Nanobody substitutions against a DUF952 domain-containing protein

The target was a DUF952 domain-containing protein from Rhodobacterales.

Target sequence: MLIYKIFSDDEWATLQANGDTLGAPIDLADGFVHFSTAEQATETAAKHFAGRDGLMVLALDTDAMGEALKWEVSRGDALFPHLYRALRLDEVIWAKPLPLVDGRHQFPDDMTCG

Starting nanobody, numbered sequentially along the chain: EVQLVESGGGLVQAGGSLRLSCAASGFPVSMYGFGWYRQAPGKQRVVVASIGRGGGTWYPDSVKGRFTISRDNAKNTVYLQMNSLKPEDTAVYYCAKAGGDPYSVYFHWGQGTQVTVSS

Backbone model:
Amino acid sequence: MLIYKIFSDDEWATLQANGDTLGAPIDLADGFVHFSTAEQATETAAKHFAGRDGLMVLALDTDAMGEALKWEVSRGDALFPHLYRALRLDEVIWAKPLPLVDGRHQFPDDMTCG
Amino acid sequence: EVQLVESGGGLVQAGGSLRLSCAASGFPVSMYGFGWYRQAPGKQRVVVASIGRGGGTWYPDSVKGRFTISRDNAKNTVYLQMNSLKPEDTAVYYCAKAGGDPYSVYFHWGQGTQVTVSS
């Protein structure tokens, strides 16, 4: 199953340079890396990334993440995937731009619902 | 006021079963998501079952197939059915409700119920 992370261009560059990351500032504050399903990603962008350009969406495979990936109740009383370790670059299936067009982020067409 | 009260813990032999209850007051369980968490001595509190508002469930591999989270809206109660218990399941078990604003999630926790599985 694929899950998705929204990073700034700088956060993506940092992951590429270091090979892993504990995530964005919110991930560090919460103690796990936040992800979204395909269905959750639009609301995540609207709530936490409104008006921001310079974003990337990363796709990751849950099968590679093991016991560190947990699904917990979060926003809207839905289950969200949380990674209780550093995200590794070799877990990224693809990374694509997430452009801001007319005030809305335009997600890649090849995102899958799990 | 939001309150969660766990019950149903106790001493059980390995291979046995227990059903934990989480009685909720101050809100209807049908409108929220819940998790069951456990904390063994000297370890961090970890999730062992999650249920979303829409009824979707999740379990870590260590308990999948043995534990079942459910809710009963008429009794305003969330349950954890635990079967095929092992000594490593020994812990204090907590019921948790996400206290949600759209930006930040925090948990309302119950007081916990002890489960002890003897070999």
């Amino acid at each position: 199953m694929l899950i998705y992370k929204i990073f700034s261009d700088d956060e993506w560059a940092t992951l590429q340079a270091n090979g892993d990351t504990l995530g964005a500032p919110i991930d560090l504050a919460d103690g796990f890396v936040h992800f979204s399903t395909a269905e959750q990603a639009t609301e995540t962008a609207a709530k936490h990334f409104a008006g921001r350009d310079g974003l990337m969406v990363l796709a990751l495979d849950t099968d590679a993440m093991g016991e560190a990936l947990k699904w917990e109740v979060s926003r809207g009383d839905a289950l969200f995937p949380h990674l209780y370790r550093a995200l590794r670059l070799d877990e990224v299936i693809w990374a694509k731009p997430l452009p801001l067009v007319d005030g809305r982020h335009q997600f890649p067409d090849d995102m899958t619902c799990g | 006021e939001v309150q969660l009260v766990e019950s149903g813990g106790g001493l059980v032999q390995a291979g046995g079963s227990l059903r934990l209850s989480c009685a909720a007051s101050g809100f209807p369980v049908s409108m929220y998501g819940f998790g069951w968490y456990r904390q063994a001595p000297g370890k961090q509190r970890v999730v062992v079952a999650s249920i979303g508002r829409g009824g979707g469930t999740w379990y870590p591999d260590s308990v999948k197939g043995r534990f079942t989270i459910s809710r009963d809206n008429a009794k305003n109660t969330v349950y954890l059915q635990m079967n095929s218990l092992k000594p490593e399941d020994t812990a204090v078990y907590y019921c948790a409700k996400a206290g949600g604003d759209p930006y930040s999630v925090y948990f309302h926790w119950g007081q916990g119920t002890q489960v002890t599985v003897s070999s």

Every structure and binding outcome here was computed rather than measured.

1. The first mutant carried G52->L in CDR2, where the glycine only grazed target D77 and L79. The substitution was predicted to impair binding relative to the starting design, which remained the parent. No reliable pose emerged, possibly because leucine needed more room than this spot offered.

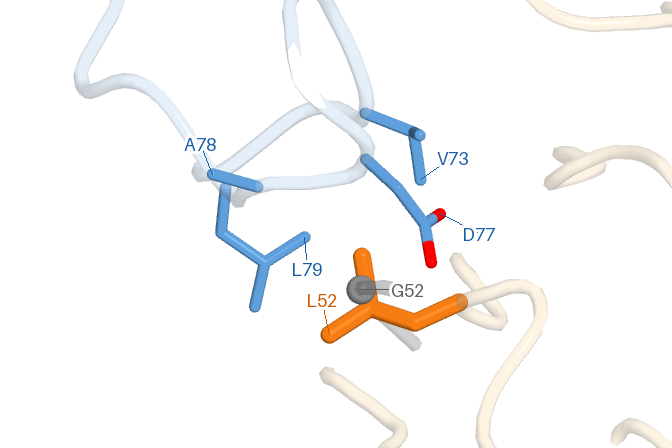
G52->L beside target V73, D77, A78 and L79, with the old residue in gray, the new one in orange and the target's residues in blue. In every panel, a dashed line is a polar contact in that particular model; some don't hold up in repeat predictions, and the text doesn't count them.

2. W58->F changed a CDR2 tryptophan that lay against target K70 and W71. The modelled interaction got much weaker. The mutant could not be placed with confidence, which suggested that a smaller aromatic ring was no replacement for the broad indole.

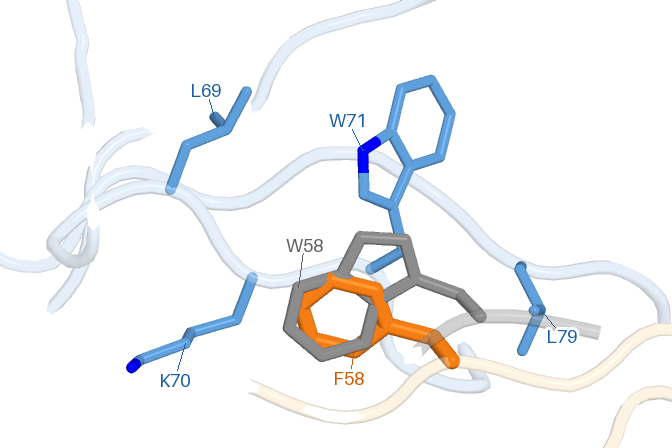
W58->F with target L69, K70, W71 and L79.

3. G52->M returned to the glycine at the edge of target D77 and L79. By the model, this mutant was far less likely to bind than the parent. Its pose was uncertain too, so even a flexible, unbranched side chain may have been too bulky here.

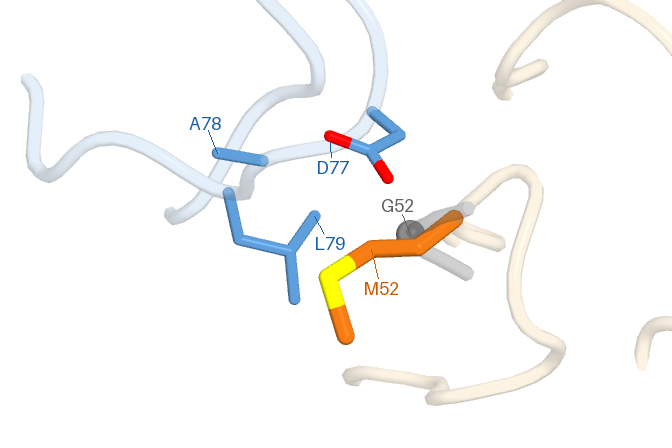
G52->M near target D77, A78 and L79.

4. In CDR1, G33->R replaced a glycine whose backbone hydrogen-bonded to target D77. This was expected to reduce affinity sharply. There was no dependable complex to inspect, but a long side chain could plausibly have kept the backbone from reaching its partner.

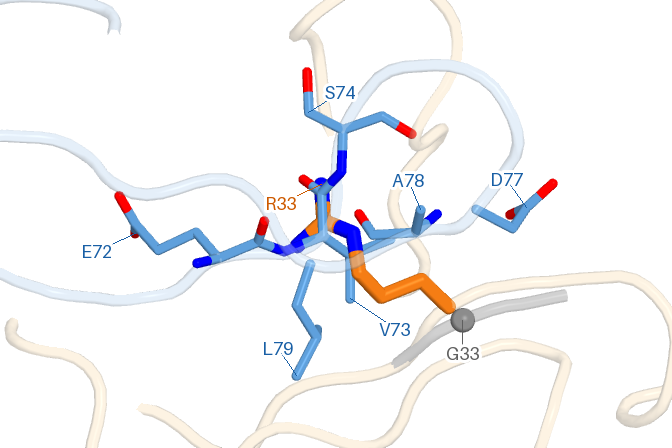
G33->R laid onto the parent's pose, among target E72, V73, S74, D77 and L79.

5. S50->Y altered a CDR2 serine that hydrogen-bonded to the backbone of target W71 and rested against L79. Predicted binding was severely impaired, and no convincing pose remained. Tyrosine also has a hydroxyl, but its ring probably held that group too far out to make the same bond.

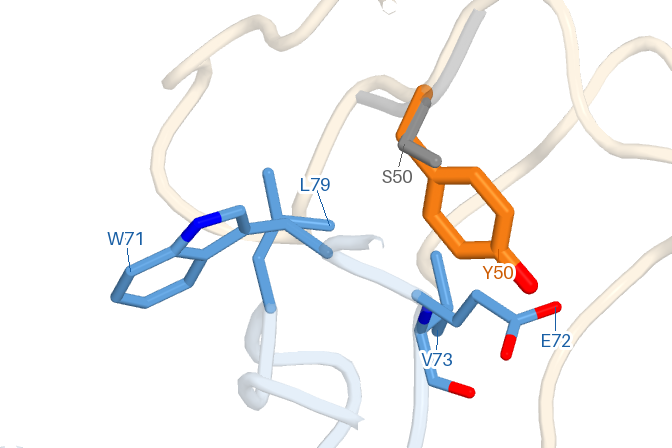
S50->Y on the parent's pose, with target W71, E72, V73 and L79.

6. G33->D put an acid at the position whose backbone bonded to target D77. The modelled interaction became far weaker, leaving the pose unresolved. Repulsion from D77 may have contributed, but since arginine had also fared badly, lack of space was the simpler inference.

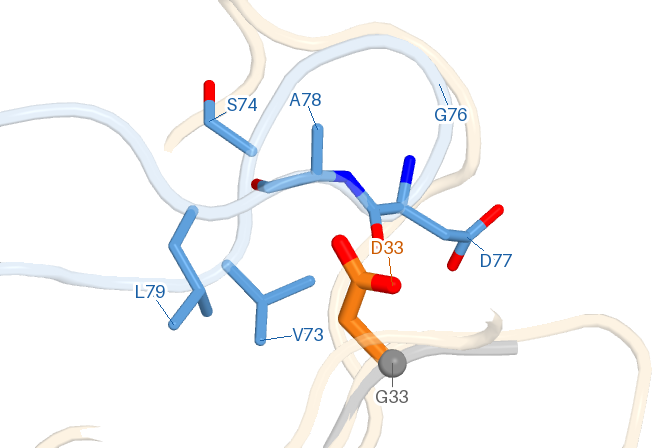
G33->D overlaid on the parent's pose, near target V73, S74, D77 and L79.

7. With W58->H, histidine took over from the tryptophan lying on target K70 and W71. The model rated the mutant much less likely to bind and gave it no firm placement. Like phenylalanine, histidine presumably covered too little of that surface.

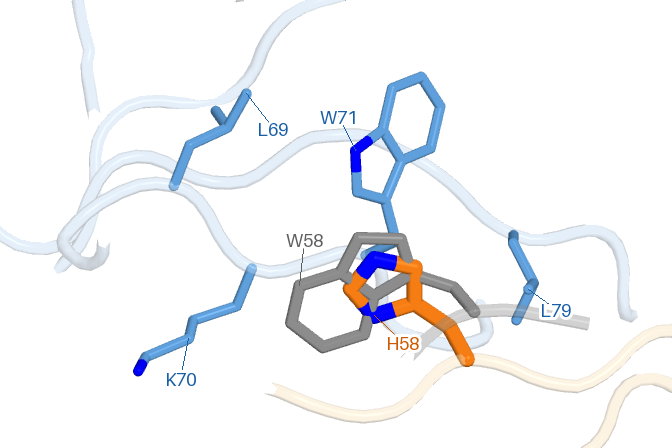
W58->H beside target L69, K70, W71 and L79.

8. W58->N swapped the same tryptophan, the partner of target K70 and W71, for a small amide. Expected affinity fell steeply. No trustworthy pose was found, and the shared result for three smaller residues pointed to a need for tryptophan's size and shape.

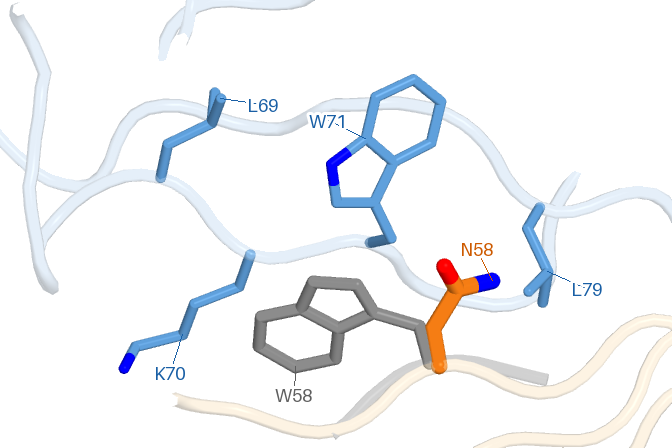
W58->N placed on the parent's pose, with target L69, K70, W71 and L79.

9. G56->I added a branched side chain to a CDR2 position that only brushed target L79. It was predicted to improve binding, and this mutant became the parent. I56 still made only marginal contact with L79, while binder R53 stopped packing against target D77, so the contacts did not explain the gain.

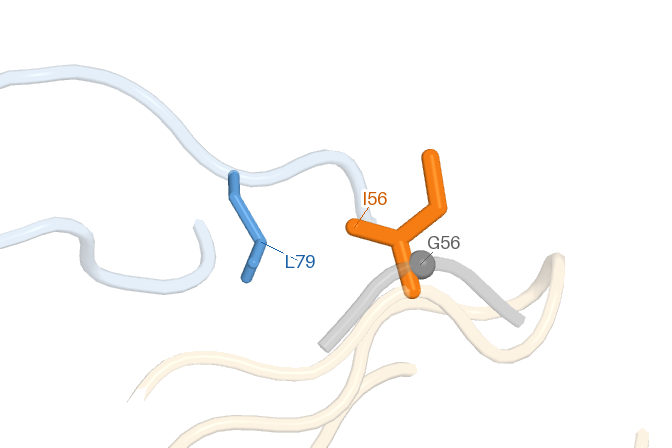
G56->I next to target L79.

10. In CDR3, P102->D replaced a proline that sat against target R75 and F80. The modelled interaction got much stronger, and the substitution was carried forward with I56. D102 formed a salt bridge with target R75 and a hydrogen bond to H48, packing against both. The likely reason was that a carboxylate could pair with these polar groups as proline could not.

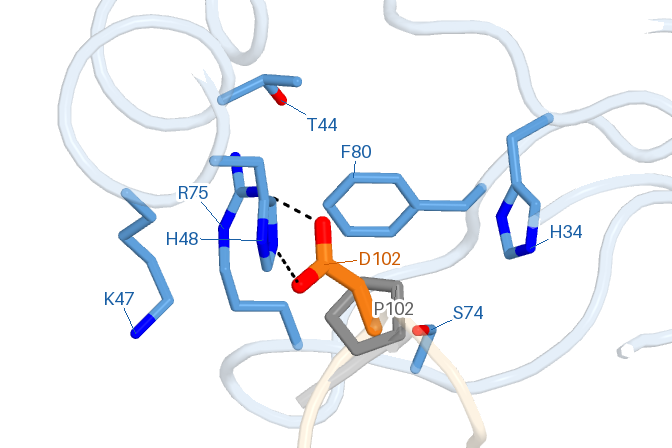
P102->D among target residues including K47, H48, R75 and F80.

11. W58->H/D101->T changed both the tryptophan on target K70 and W71 and a CDR3 aspartate that formed a salt bridge with target K47. Together they were expected to reduce affinity greatly, and the binding geometry was uncertain. H58 alone had been damaging in an earlier parent, so the threonine's share could not be judged.

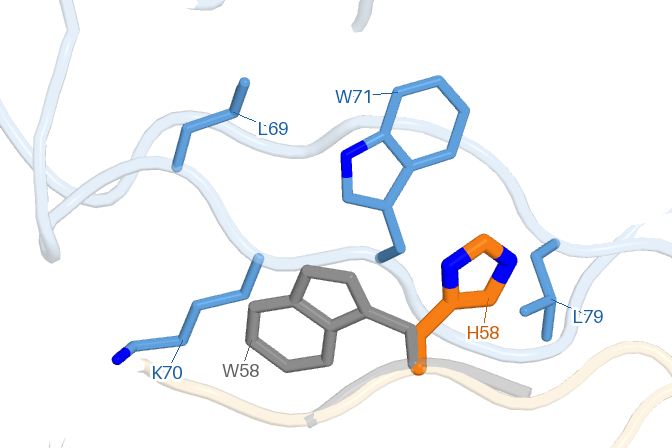
W58->H from the double mutant, laid onto the parent's pose beside target L69, K70, W71 and L79.

12. Y103->V shortened a CDR3 residue nestled against target I26, H34 and H48. Binding became far less likely, by the model. No pose was well supported, and valine was probably too short to span the surface that tyrosine had covered.

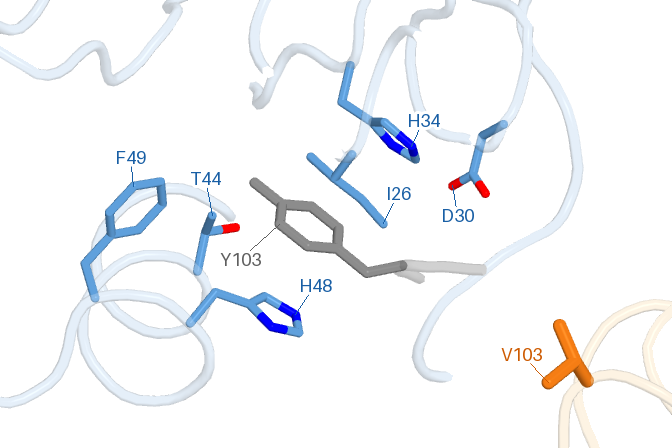
Y103->V on the parent's pose, with target I26, D30, H34, H48 and F49.

13. D101->S took the charge off the binder residue paired with target K47. This was predicted to impair binding heavily, with no reliable complex to examine. As the only substitution, it suggested that the acid near K47 mattered and that a small neutral hydroxyl could not stand in for it.

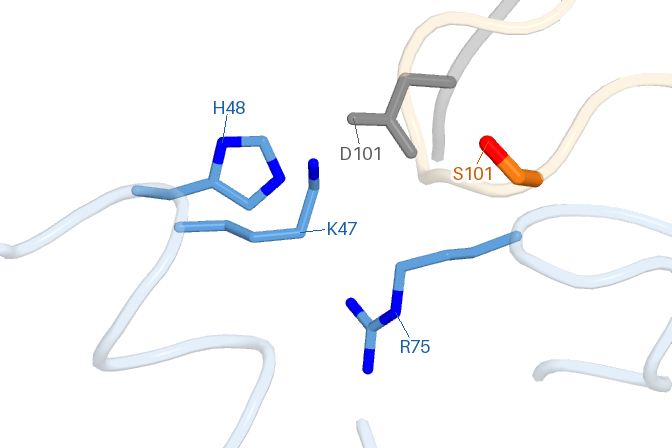
D101->S overlaid on the parent's pose, near target K47, H48 and R75.

14. G33->Y brought an aromatic ring to the glycine that bonded through its backbone to target D77. The modelled interaction weakened greatly, and the nanobody had no clear placement. Basic, acidic and aromatic residues had now behaved alike, consistent with a tight space or a backbone shape that favored glycine.

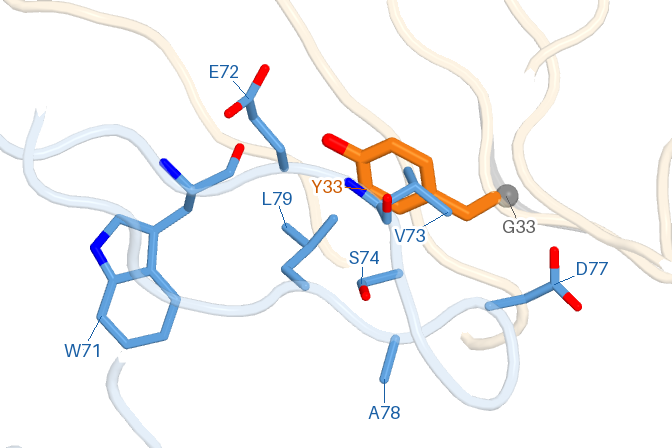
G33->Y placed on the parent's pose, among target W71, V73, S74, D77 and L79.

15. Y103->F removed just the hydroxyl from the tyrosine contacting target I26, H34 and H48. A large loss of affinity was predicted, with no dependable pose. This implied that a ring alone was insufficient, although the parent's contacts showed no hydrogen bond to explain the hydroxyl's importance.

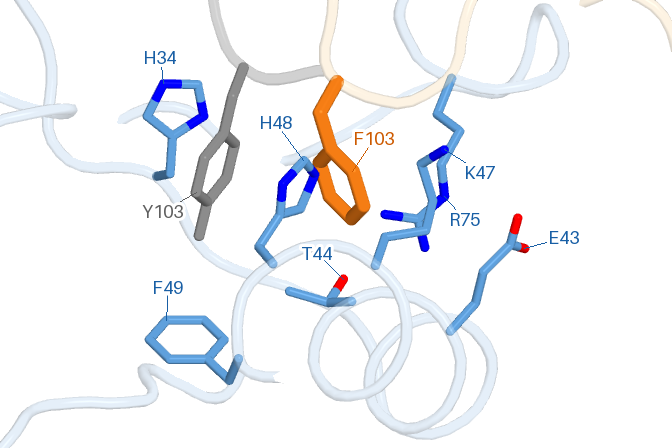
Y103->F on the parent's pose, with target residues including H34, E43, T44, H48 and F49.

16. G33->A/G52->H replaced two glycines, the first backbone-bonded to target D77 and the second lightly touching D77 and L79. The model judged this mutant far less likely to bind and could not position it reliably. Crowding was plausible at either site, but the effect of alanine alone remained unknown.

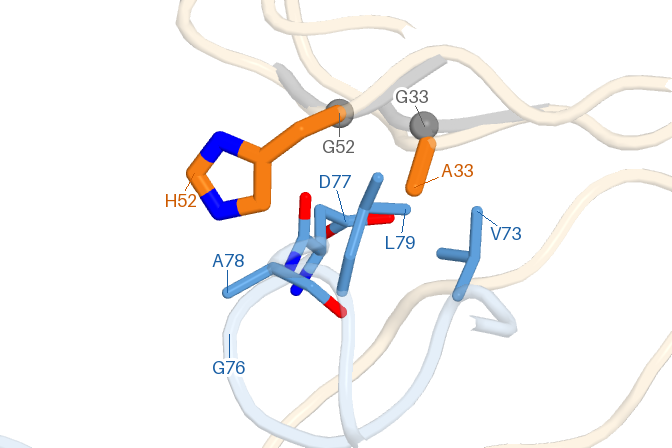
G33->A/G52->H laid onto the parent's pose, beside target V73, G76, D77, A78 and L79.

17. Y32->R/S104->G changed a CDR1 tyrosine resting on target D77 and a CDR3 serine with no consistent target contact. The pair was expected to enhance affinity, and the mutant became the parent. R32 still lay against D77, while the G104 backbone gained a hydrogen bond to target D30. Binder A98, D102 and Y103 picked up packing with target S74, F80 and F49, respectively, though D102 lost its packing on H48. Glycine may have let CDR3 settle differently, and arginine may have suited the acidic D77, but neither was tested alone.

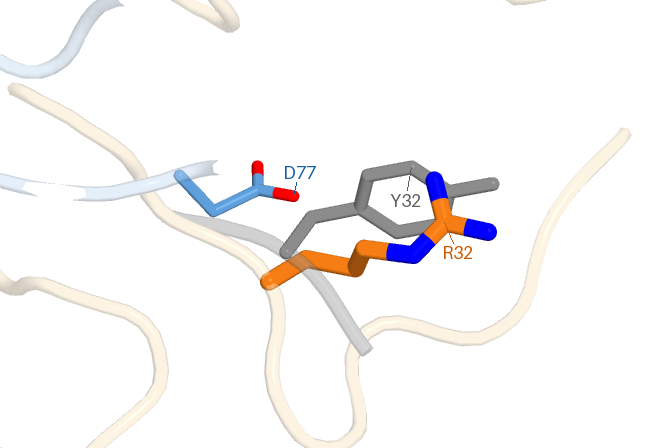
Y32->R from the double mutant, next to target D77.

18. G104->L put a side chain on the glycine now hydrogen-bonded to target D30. The modelled interaction was much weaker than the parent's. L104 merely skimmed D30, without the bond. Binder D102 gained a backbone hydrogen bond to target S74, but binder Y37 and A98 lost their packing on target E72 and S74, respectively. Leucine probably prevented the loop's close approach to D30.

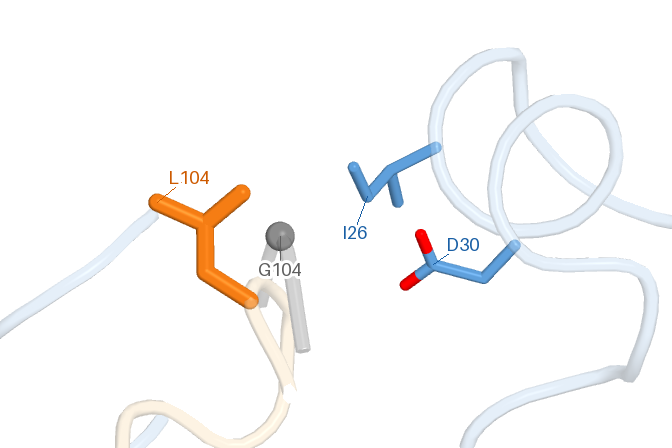
G104->L with target I26 and D30.

19. A98->P/G100->Y altered two CDR3 residues, an alanine against target V73 and S74 and a glycine in faint contact with R75. The combination was predicted to impair binding severely. Y100 packed against R75, but P98 kept only V73, and the pose shifted. Binder Y37, D102 and Y103 lost packing with target E72, F80 and I26, respectively. Proline's rigidity, tyrosine's bulk or both may have displaced the loop.

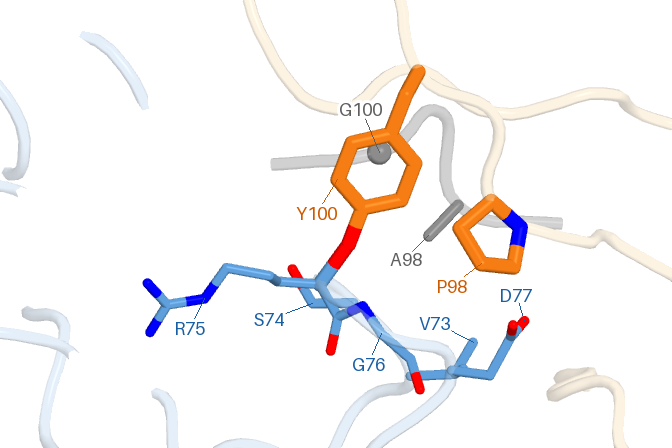
A98->P/G100->Y beside target V73, S74, R75, G76 and D77.

The best design overall was mutant 17, which carried Y32->R/G56->I/P102->D/S104->G and was, by the model, far more likely to bind than the start.

Final sequence: EVQLVESGGGLVQAGGSLRLSCAASGFPVSMRGFGWYRQAPGKQRVVVASIGRGGITWYPDSVKGRFTISRDNAKNTVYLQMNSLKPEDTAVYYCAKAGGDDYGVYFHWGQGTQVTVSS

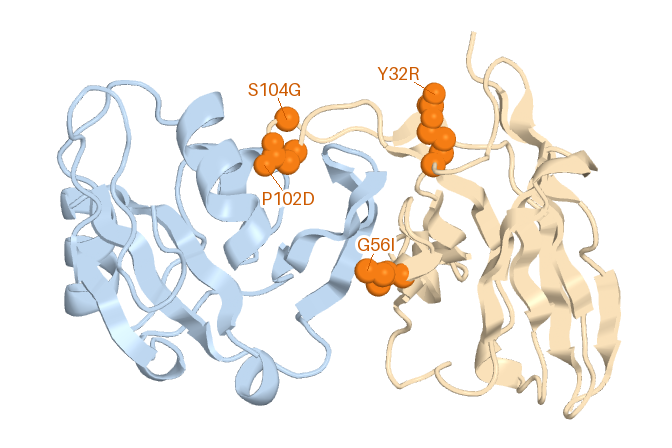
The whole final complex, with the target in pale blue, the binder in pale orange and the side chains that differ from the start as orange spheres.

The predictions favored a binder that fitted closely along target K70 to L79. That meant tryptophan at binder position 58 against target K70 and W71, a small hydrogen-bonding serine at 50, and glycines at 33 and 52 near target D77. Binder Y37, V47 and R53 also contacted this stretch but were never varied. Isoleucine was preferred to glycine at 56, for no evident structural reason.

In CDR3, the predictions favored aspartates at 101 and 102, the first beside target K47 and the second engaging R75 and H48, along with tyrosine at 103 against target I26, H34, H48 and F49. Glycine at 104, bonded to target D30, was favored together with arginine at 32. The changes to avoid, by the model, were added bulk at binder positions 33, 50, 52 or 104, smaller residues at 58 or 103, loss of the acid at 101, and proline at 98 combined with tyrosine at 100.